Biochemist: The target is a transcriptional repressor from Puniceicoccales: MTQQREVIMSVIEASGRPLTREEIVKLGRQQIARLGSATVDRAIRDLVSNFQLIGVEFPGQPKRYEPPAEYAHPHFICRECEKVYDLPIKMQLPKIEPPVGFDISGGEVIYSGKCPDCR

The starting nanobody, numbered sequentially along its chain, is: QVQLVESGGGLVQAGGSLRLSCTASGRTDDIRSMAWFRQAPGKEREFLATVILSDGRTYYMDSVKGRFTISRDKGKNTVYLQMDSLKPEDTAVYYCTARDKYFGFFAYWGQGTQVTVSS

Here is the predicted structure of the unmutated complex.
Amino acid sequence: MTQQREVIMSVIEASGRPLTREEIVKLGRQQIARLGSATVDRAIRDLVSNFQLIGVEFPGQPKRYEPPAEYAHPHFICRECEKVYDLPIKMQLPKIEPPVGFDISGGEVIYSGKCPDCR
Amino acid sequence: QVQLVESGGGLVQAGGSLRLSCTASGRTDDIRSMAWFRQAPGKEREFLATVILSDGRTYYMDSVKGRFTISRDKGKNTVYLQMDSLKPEDTAVYYCTARDKYFGFFAYWGQGTQVTVSS
């Protein structure tokens, strides 16, 4: 168990961007050939609960994972390869008044386009 | 702003050892983790090892685990890569890099130091 968790963390720590579960499995299998997706799911859940990873969620997209950061920041999704990247700026959300009865607890800024590999 | 300076590269015979150093200066309180990558001619840059500065946790690429050890000297903002049992395939330019704690990017890179392992 410890070796598999360490491989998963090494994959994430090596990455310059948030990774899906499938990407973590694929990259981890380059180090441990029989790394199962159920094992990855369990390890990710444990790492998130221990604040060693955070989840990045997009509507209609697989969840992605990256190391924690202090600032909330916008993300970029490539429309061709669907890789997600962090944008190194603080997130700024439009100032709005909540509609009656709504309690806004947060927001996300997402850009899309072509990444350097697909342009 | 953070500057990283590597040292300790050179020529070594196969089976030998070498210790690389990376010293961070400037706004070093902004650093989450420090890591080593390498790039051999004609190959993609490859993650080797990282240390999380807040608690000292380390993660390794499985292929170097047991031969390479990352460590740090808290008082000097210095991270080391001890490389033992060196092989000709370890010949590469070795880069020190740091993730910032605000956005989590590999925001800072050293210039690299050449390691050459002769047979």

Structural biologist: Every structure and binding effect here is a prediction, not an experimental finding.

Biochemist: With p.Tyr59Phe/p.Tyr102Phe/p.Phe105Asn, does the binder become less sticky toward the target?

Structural biologist: No, it is predicted to become stickier, so this becomes the parent sequence. In CDR2, Phe59 still lies against target Met9, Ser10 and Glu13. In CDR3, Phe102 keeps its packing and backbone hydrogen bonds with target Glu70 and Tyr71, so neither hydroxyl seems necessary. Asn105 only grazes target Asp86 and Pro88, where phenylalanine packed. These contacts don't explain the gain.

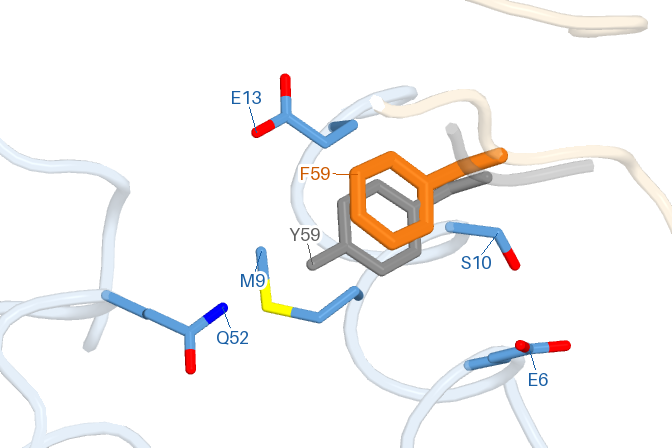
The p.Tyr59Phe site, with the old side chain gray, the new one orange, and target Glu6, Met9, Ser10, Glu13 and Gln52 blue. Each close-up shows one of several predicted models, with close polar atoms joined by dashes; the text counts only contacts that most of the models share.

Biochemist: Would p.Phe102Tyr/p.Asn105Pro/p.Phe106Tyr be a gain or a loss for binding?

Structural biologist: A large predicted gain, and all three carry forward. The pose shifts, moving binder residue 102 from target Glu70 and Tyr71 onto Asp86, Leu87 and Pro88. Pro105 brushes target Gly16 and may stiffen CDR3. Tyr106 trades packing on target Ala14 through Gly16 for a hydrogen bond to Glu13's backbone, a natural job for a hydroxyl. The binder's framework gains hydrogen bonds to target Gln3 and Glu6, while its Arg99 and Lys101 lose some of theirs. No single mutation can take the credit.

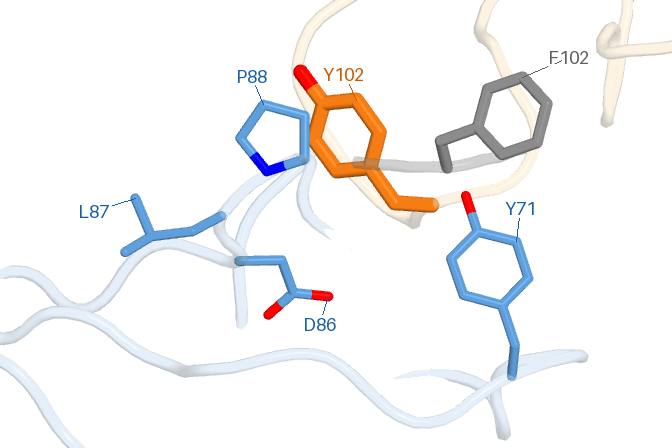
The p.Phe102Tyr site near target Tyr71, Asp86, Leu87 and Pro88, with the old binder laid onto the new pose.

Biochemist: Give me a call on p.Arg32Tyr/p.Ser54Arg: keep, cut, or indifferent?

Structural biologist: Cut; predicted binding worsens sharply, with no reliable pose. Arg32 in CDR1 forms a salt bridge with target Glu13, which neutral tyrosine cannot replace. Ser54 in CDR2 has no stable contact to lose. I suspect the missing charge pair, though the bulky new arginine could contribute.

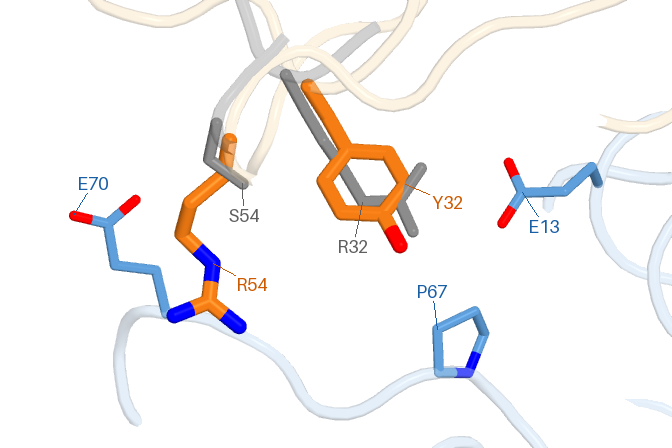
The p.Arg32Tyr/p.Ser54Arg sites with target Glu13, Pro67 and Glu70.

Biochemist: Determine whether p.Arg99Tyr/p.Tyr102Val retains, exceeds, or falls short of the parent sequence's binding.

Structural biologist: It falls far short in the prediction, and its placement is uncertain. Arg99 in CDR3 binds both the carboxylate and the backbone of target Glu13, and tyrosine removes its charge. Valine at 102 offers much less surface than the ring resting on target Asp86 through Pro88. Either change could be responsible.

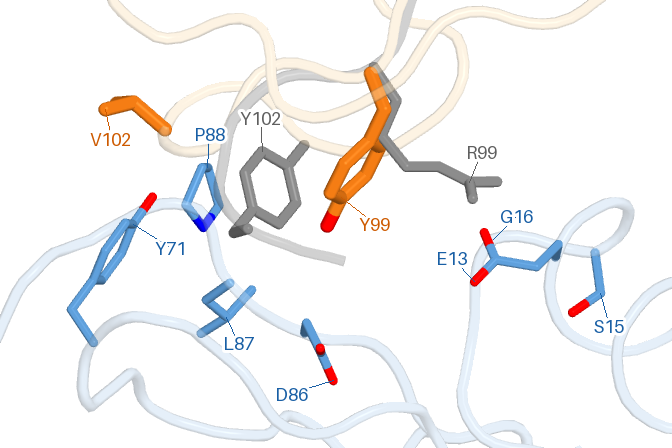
The p.Arg99Tyr/p.Tyr102Val variant laid onto the parent pose, near target Glu13, Tyr71, Asp86, Leu87 and Pro88.

Biochemist: Does p.Ile52Asn/p.Lys101Tyr/p.Phe103His outperform the parent sequence?

Structural biologist: No, it is predicted to underperform badly, without a dependable binding mode. Ile52 in CDR2 only skims target Glu13. In CDR3, however, Lys101 pairs with target Glu70, and Phe103 covers target Ile12, Glu13, Gly16, Arg17, Glu66 and Pro67. Tyrosine forfeits that salt bridge, and the more polar histidine may suit that patch less well.

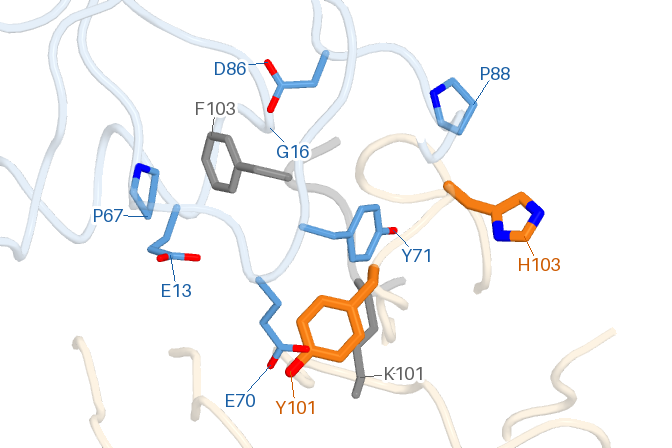
The p.Lys101Tyr/p.Phe103His sites laid onto the parent pose, near target Glu13, Gly16, Pro67, Glu70 and Tyr71.

Biochemist: Does p.Ile52Val/p.Phe103Asn disrupt association with the target?

Structural biologist: No, association is predicted to improve, making this the parent sequence. Val52 has no lasting contact. Asn103 leaves phenylalanine's patch, hydrogen-bonds to the backbone of target Pro67 and packs against Ala69 and Asp86, so a ring is not required here. Binder Asp30 gains a hydrogen bond to target Tyr71, and binder Tyr102 now lies along target Tyr71, His73, Pro88, Ile89 and Lys90. Binder Tyr60 and Arg99 lose hydrogen bonds to target Glu6 and Glu13. The small amide may let CDR3 settle differently, though Val52 could also matter.

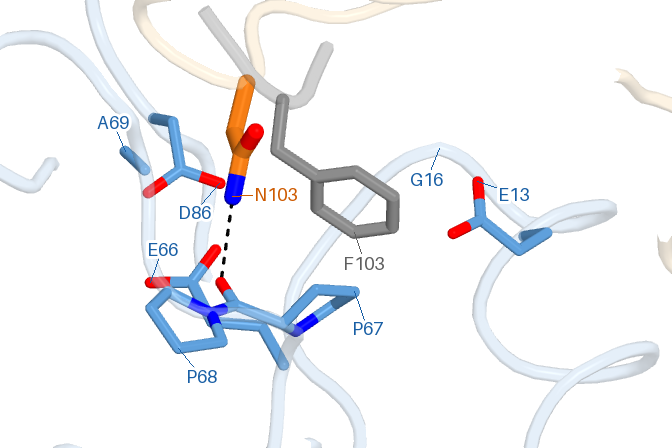
The p.Phe103Asn site with target Glu13, Gly16, Glu66, Pro67, Pro68, Ala69 and Asp86.

Biochemist: Is the binder less sticky with p.Phe59Asn/p.Asp100Phe/p.Tyr102Val?

Structural biologist: Yes, much less by prediction, with no convincing pose. Phe59 covers target Met1, Met9, Ser10 and Glu13, and small, polar asparagine is probably a poor partner for the methionines. Valine shrinks the broad contact made by binder Tyr102, while phenylalanine adds bulk where binder Asp100 merely grazes target Pro88.

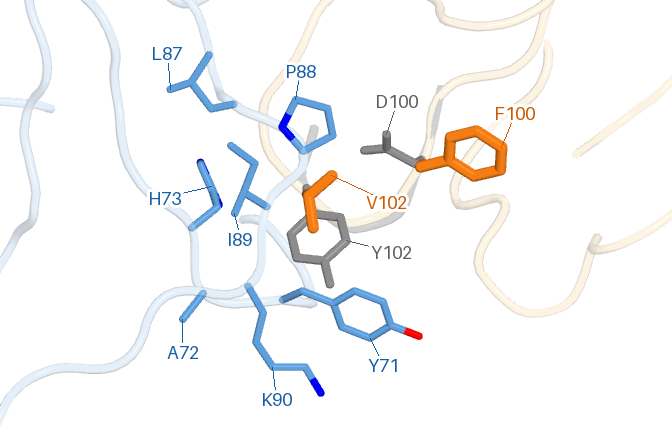
The p.Asp100Phe/p.Tyr102Val sites laid onto the parent pose, near target Tyr71, His73, Pro88, Ile89 and Lys90.

Biochemist: Is p.Arg32Ile/p.Tyr102Thr/p.Gly104Ala a gain or a loss?

Structural biologist: A heavy predicted loss, leaving the complex poorly defined. Isoleucine cannot pair with target Glu13 as Arg32 does. Threonine keeps a hydroxyl at 102 but lacks the ring that spans target Tyr71 to Pro88. Gly104 in CDR3 lightly touches target Gly16 and Asp86, and alanine may restrict the loop there.

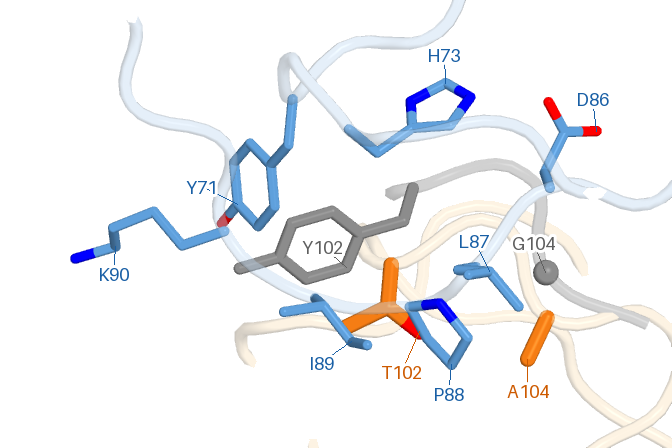
The p.Tyr102Thr/p.Gly104Ala sites laid onto the parent pose, near target Tyr71, His73, Asp86, Pro88 and Ile89.

Biochemist: What is your call on p.Arg99Lys/p.Gly104Ala?

Structural biologist: Cut; modelled binding is far worse and no clear pose emerges. Arg99 pairs with target Glu13 and packs on Gly16. Lysine keeps the charge but lacks the flat guanidinium group and its hydrogen-bonding geometry. Either charge alone is insufficient, or the loop cannot accommodate a methyl group at 104.

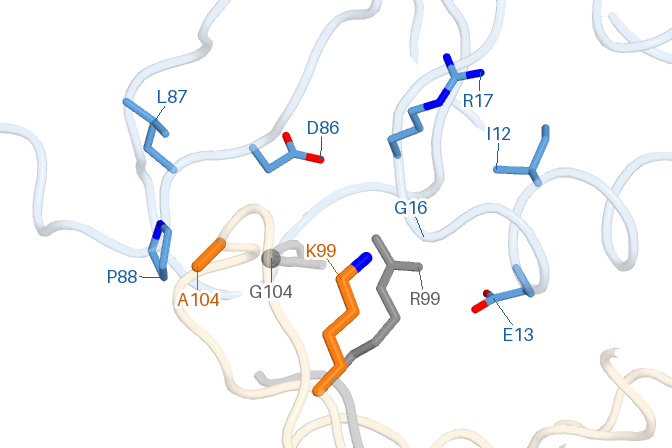
The p.Arg99Lys/p.Gly104Ala variant laid onto the parent pose, near target Glu13, Gly16, Arg17 and Asp86.

Biochemist: Does p.Arg32Ala/p.Tyr102Glu/p.Tyr106Lys retain, exceed, or fall short of the parent's binding?

Structural biologist: It is predicted to fall far short, with no trustworthy placement. Alanine removes Arg32's salt bridge to target Glu13. Lysine replaces Tyr106, which bonds to that same residue's backbone and rests on target Gly16. Glutamate at 102 would bring a charge against target Pro88 and Ile89, which is probably costly.

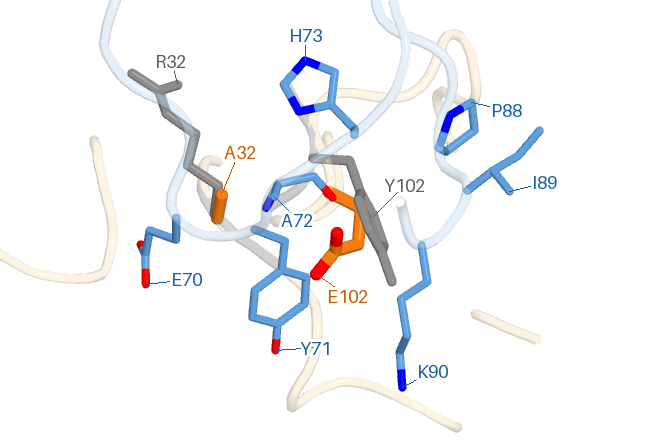
The p.Arg32Ala/p.Tyr102Glu sites laid onto the parent pose, near target Glu70, Tyr71, His73, Pro88 and Ile89.

Biochemist: Does p.Thr50Gly/p.Asp100Tyr/p.Tyr102Leu outperform the parent sequence?

Structural biologist: No, it computes as far weaker, without a settled pose. Glycine removes the CDR2 side chain that Thr50 packs against target Glu13. Tyrosine adds a ring at 100, at the edge of target Pro88. Leucine keeps 102 hydrophobic but may not match a flat ring's coverage. The effects cannot be separated.

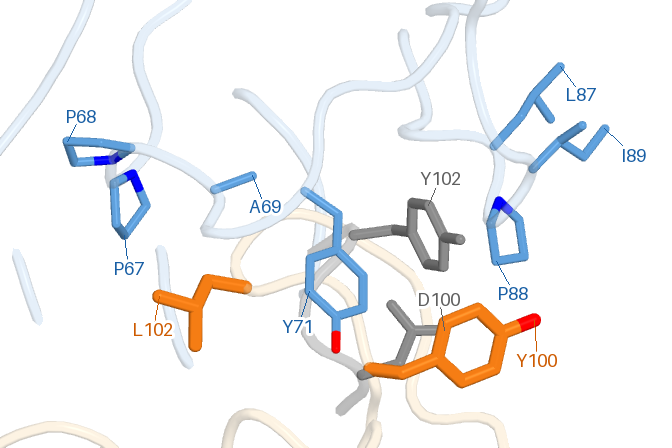
The p.Asp100Tyr/p.Tyr102Leu sites laid onto the parent pose, near target Pro67, Ala69, Tyr71, Pro88 and Ile89.

Biochemist: Does p.Arg99Gln/p.Tyr102Leu/p.Tyr106Leu disrupt association?

Structural biologist: Yes, severely in the model, which cannot place the binder confidently. Glutamine at 99 can hydrogen-bond but cannot form a salt bridge with target Glu13. Leucine at 106 has no hydroxyl to offer that residue's backbone, and 102 again loses its ring. Both main CDR3 contact areas are probably weakened.

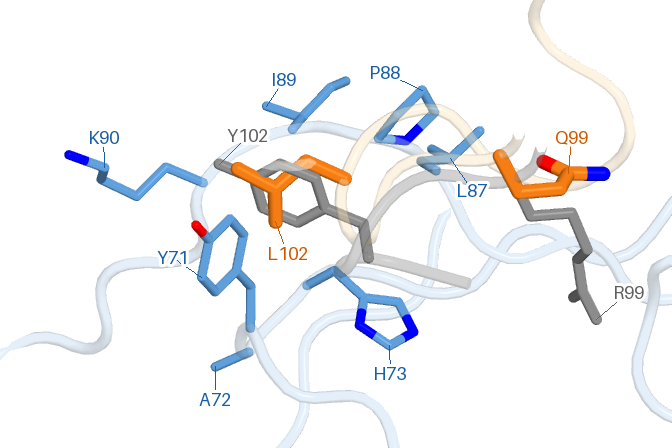
The p.Arg99Gln/p.Tyr102Leu sites laid onto the parent pose, near target Tyr71, His73, Pro88, Ile89 and Lys90.

Biochemist: Does p.Asp100Ala/p.Tyr102Lys/p.Gly104Ala make the binder less sticky?

Structural biologist: Yes, it is expected to be far less sticky, and the pose is unresolved. Binder Asp100 and Gly104 make only glancing contacts, though they may shape the loop. Lysine at 102 replaces a rigid ring with a flexible, positive chain near target Lys90, plausibly costing packing and adding repulsion.

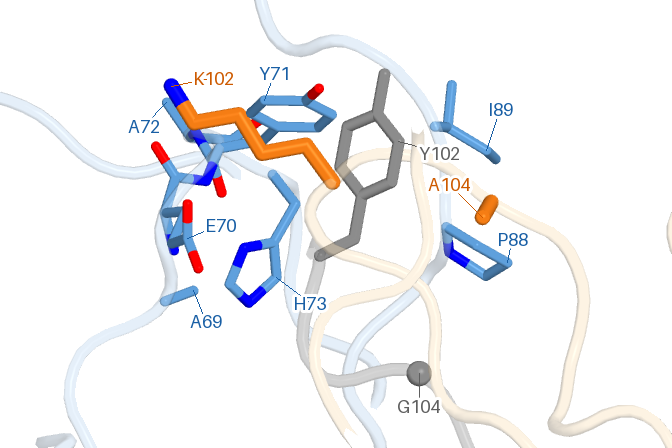
The p.Tyr102Lys/p.Gly104Ala sites laid onto the parent pose, near target Glu70, Tyr71, His73, Pro88 and Ile89.

Biochemist: Would p.Lys101Leu/p.Asn103Met be a gain or a loss?

Structural biologist: A large predicted loss, with no credible pose. Lys101 makes backbone hydrogen bonds with target Glu70 and Tyr71, plus a salt bridge to Glu70. Leucine could keep the former but not the latter. Methionine lacks the amide through which Asn103 bonds to target Pro67. This loop of the target seems to favor polar partners.

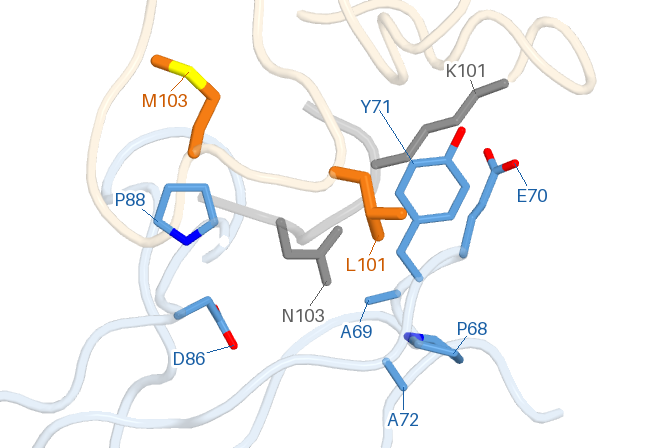
The p.Lys101Leu/p.Asn103Met variant laid onto the parent pose, near target Ala69, Glu70, Tyr71 and Asp86.

Biochemist: Keep, cut, or indifferent on p.Arg99Tyr/p.Asn103Gln?

Structural biologist: Cut; predicted binding drops steeply and the arrangement is uncertain. Tyrosine at 99 again gives up the salt bridge to target Glu13, this time with binder Tyr102 intact. Glutamine keeps the amide at 103, but its extra length may misalign the bond to target Pro67.

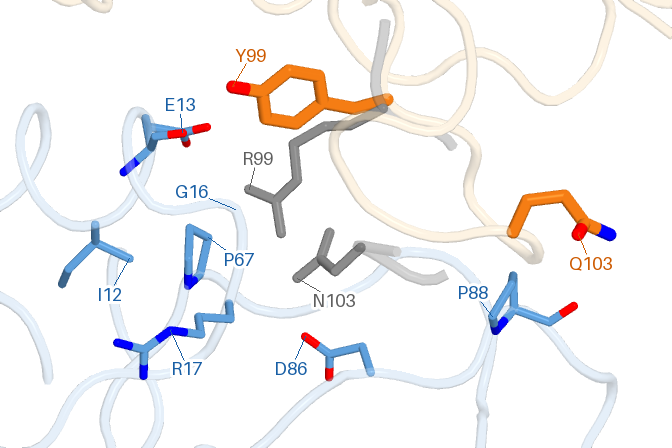
The p.Arg99Tyr/p.Asn103Gln variant laid onto the parent pose, near target Glu13, Gly16, Pro67 and Asp86.

Biochemist: How does p.Arg99Glu/p.Tyr102Arg compare with the parent's binding?

Structural biologist: It falls far short by prediction, with no reliable complex. Glutamate at 99 would face target Glu13, turning attraction into likely repulsion. Arginine at 102 would put a positive charge near target Lys90, in place of the ring that packs along Tyr71, Pro88 and Ile89.

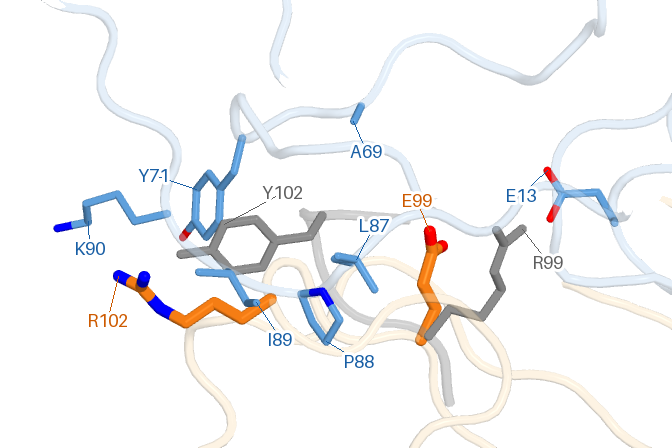
The p.Arg99Glu/p.Tyr102Arg variant laid onto the parent pose, near target Glu13, Tyr71, Pro88, Ile89 and Lys90.

Biochemist: Which design is best overall?

Structural biologist: The one carrying p.Ile52Val/p.Tyr59Phe/p.Phe103Asn/p.Phe105Pro/p.Phe106Tyr, with Tyr102 restored. It has a confidently modelled interface and is predicted to bind far better than the start: QVQLVESGGGLVQAGGSLRLSCTASGRTDDIRSMAWFRQAPGKEREFLATVVLSDGRTFYMDSVKGRFTISRDKGKNTVYLQMDSLKPEDTAVYYCTARDKYNGPYAYWGQGTQVTVSS

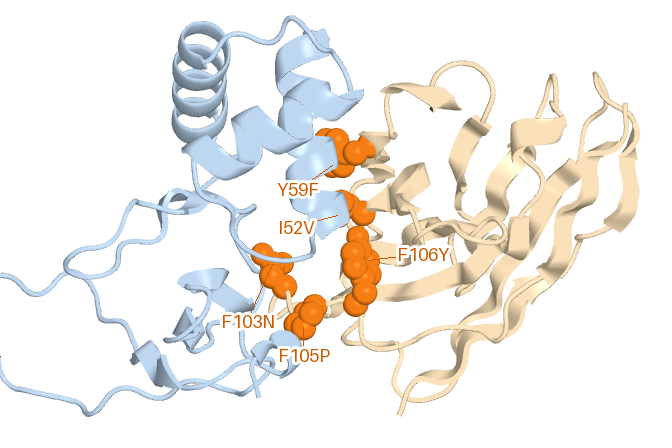
The final complex, with the target pale blue, the binder pale orange, and side chains that differ from the start as orange spheres.

Biochemist: What does this target want from a binder?

Structural biologist: The predictions favor surrounding target Glu13 with binder Arg32 and Arg99 for charge pairing, Tyr106 for a hydrogen bond to its backbone, and Phe47, Thr50 and Phe59 for packing. They favor an aromatic ring at binder 102, along target Tyr71, His73 and Pro88 through Lys90. Beside it, binder Lys101 pairs with target Glu70, and a short amide at 103 reaches the backbone of target Pro67. Binder Asp30, Asp62 and Lys65 add polar contacts with target Tyr71, Gln3 and Glu6, respectively.

The predictions argue against replacing either arginine, removing the charge at 101, or putting a nonaromatic residue at 102. Changes at Asp100 and Gly104 also appear only in much poorer variants. Because mutations always come in combination, these are recurring patterns, and no position's effect is established on its own.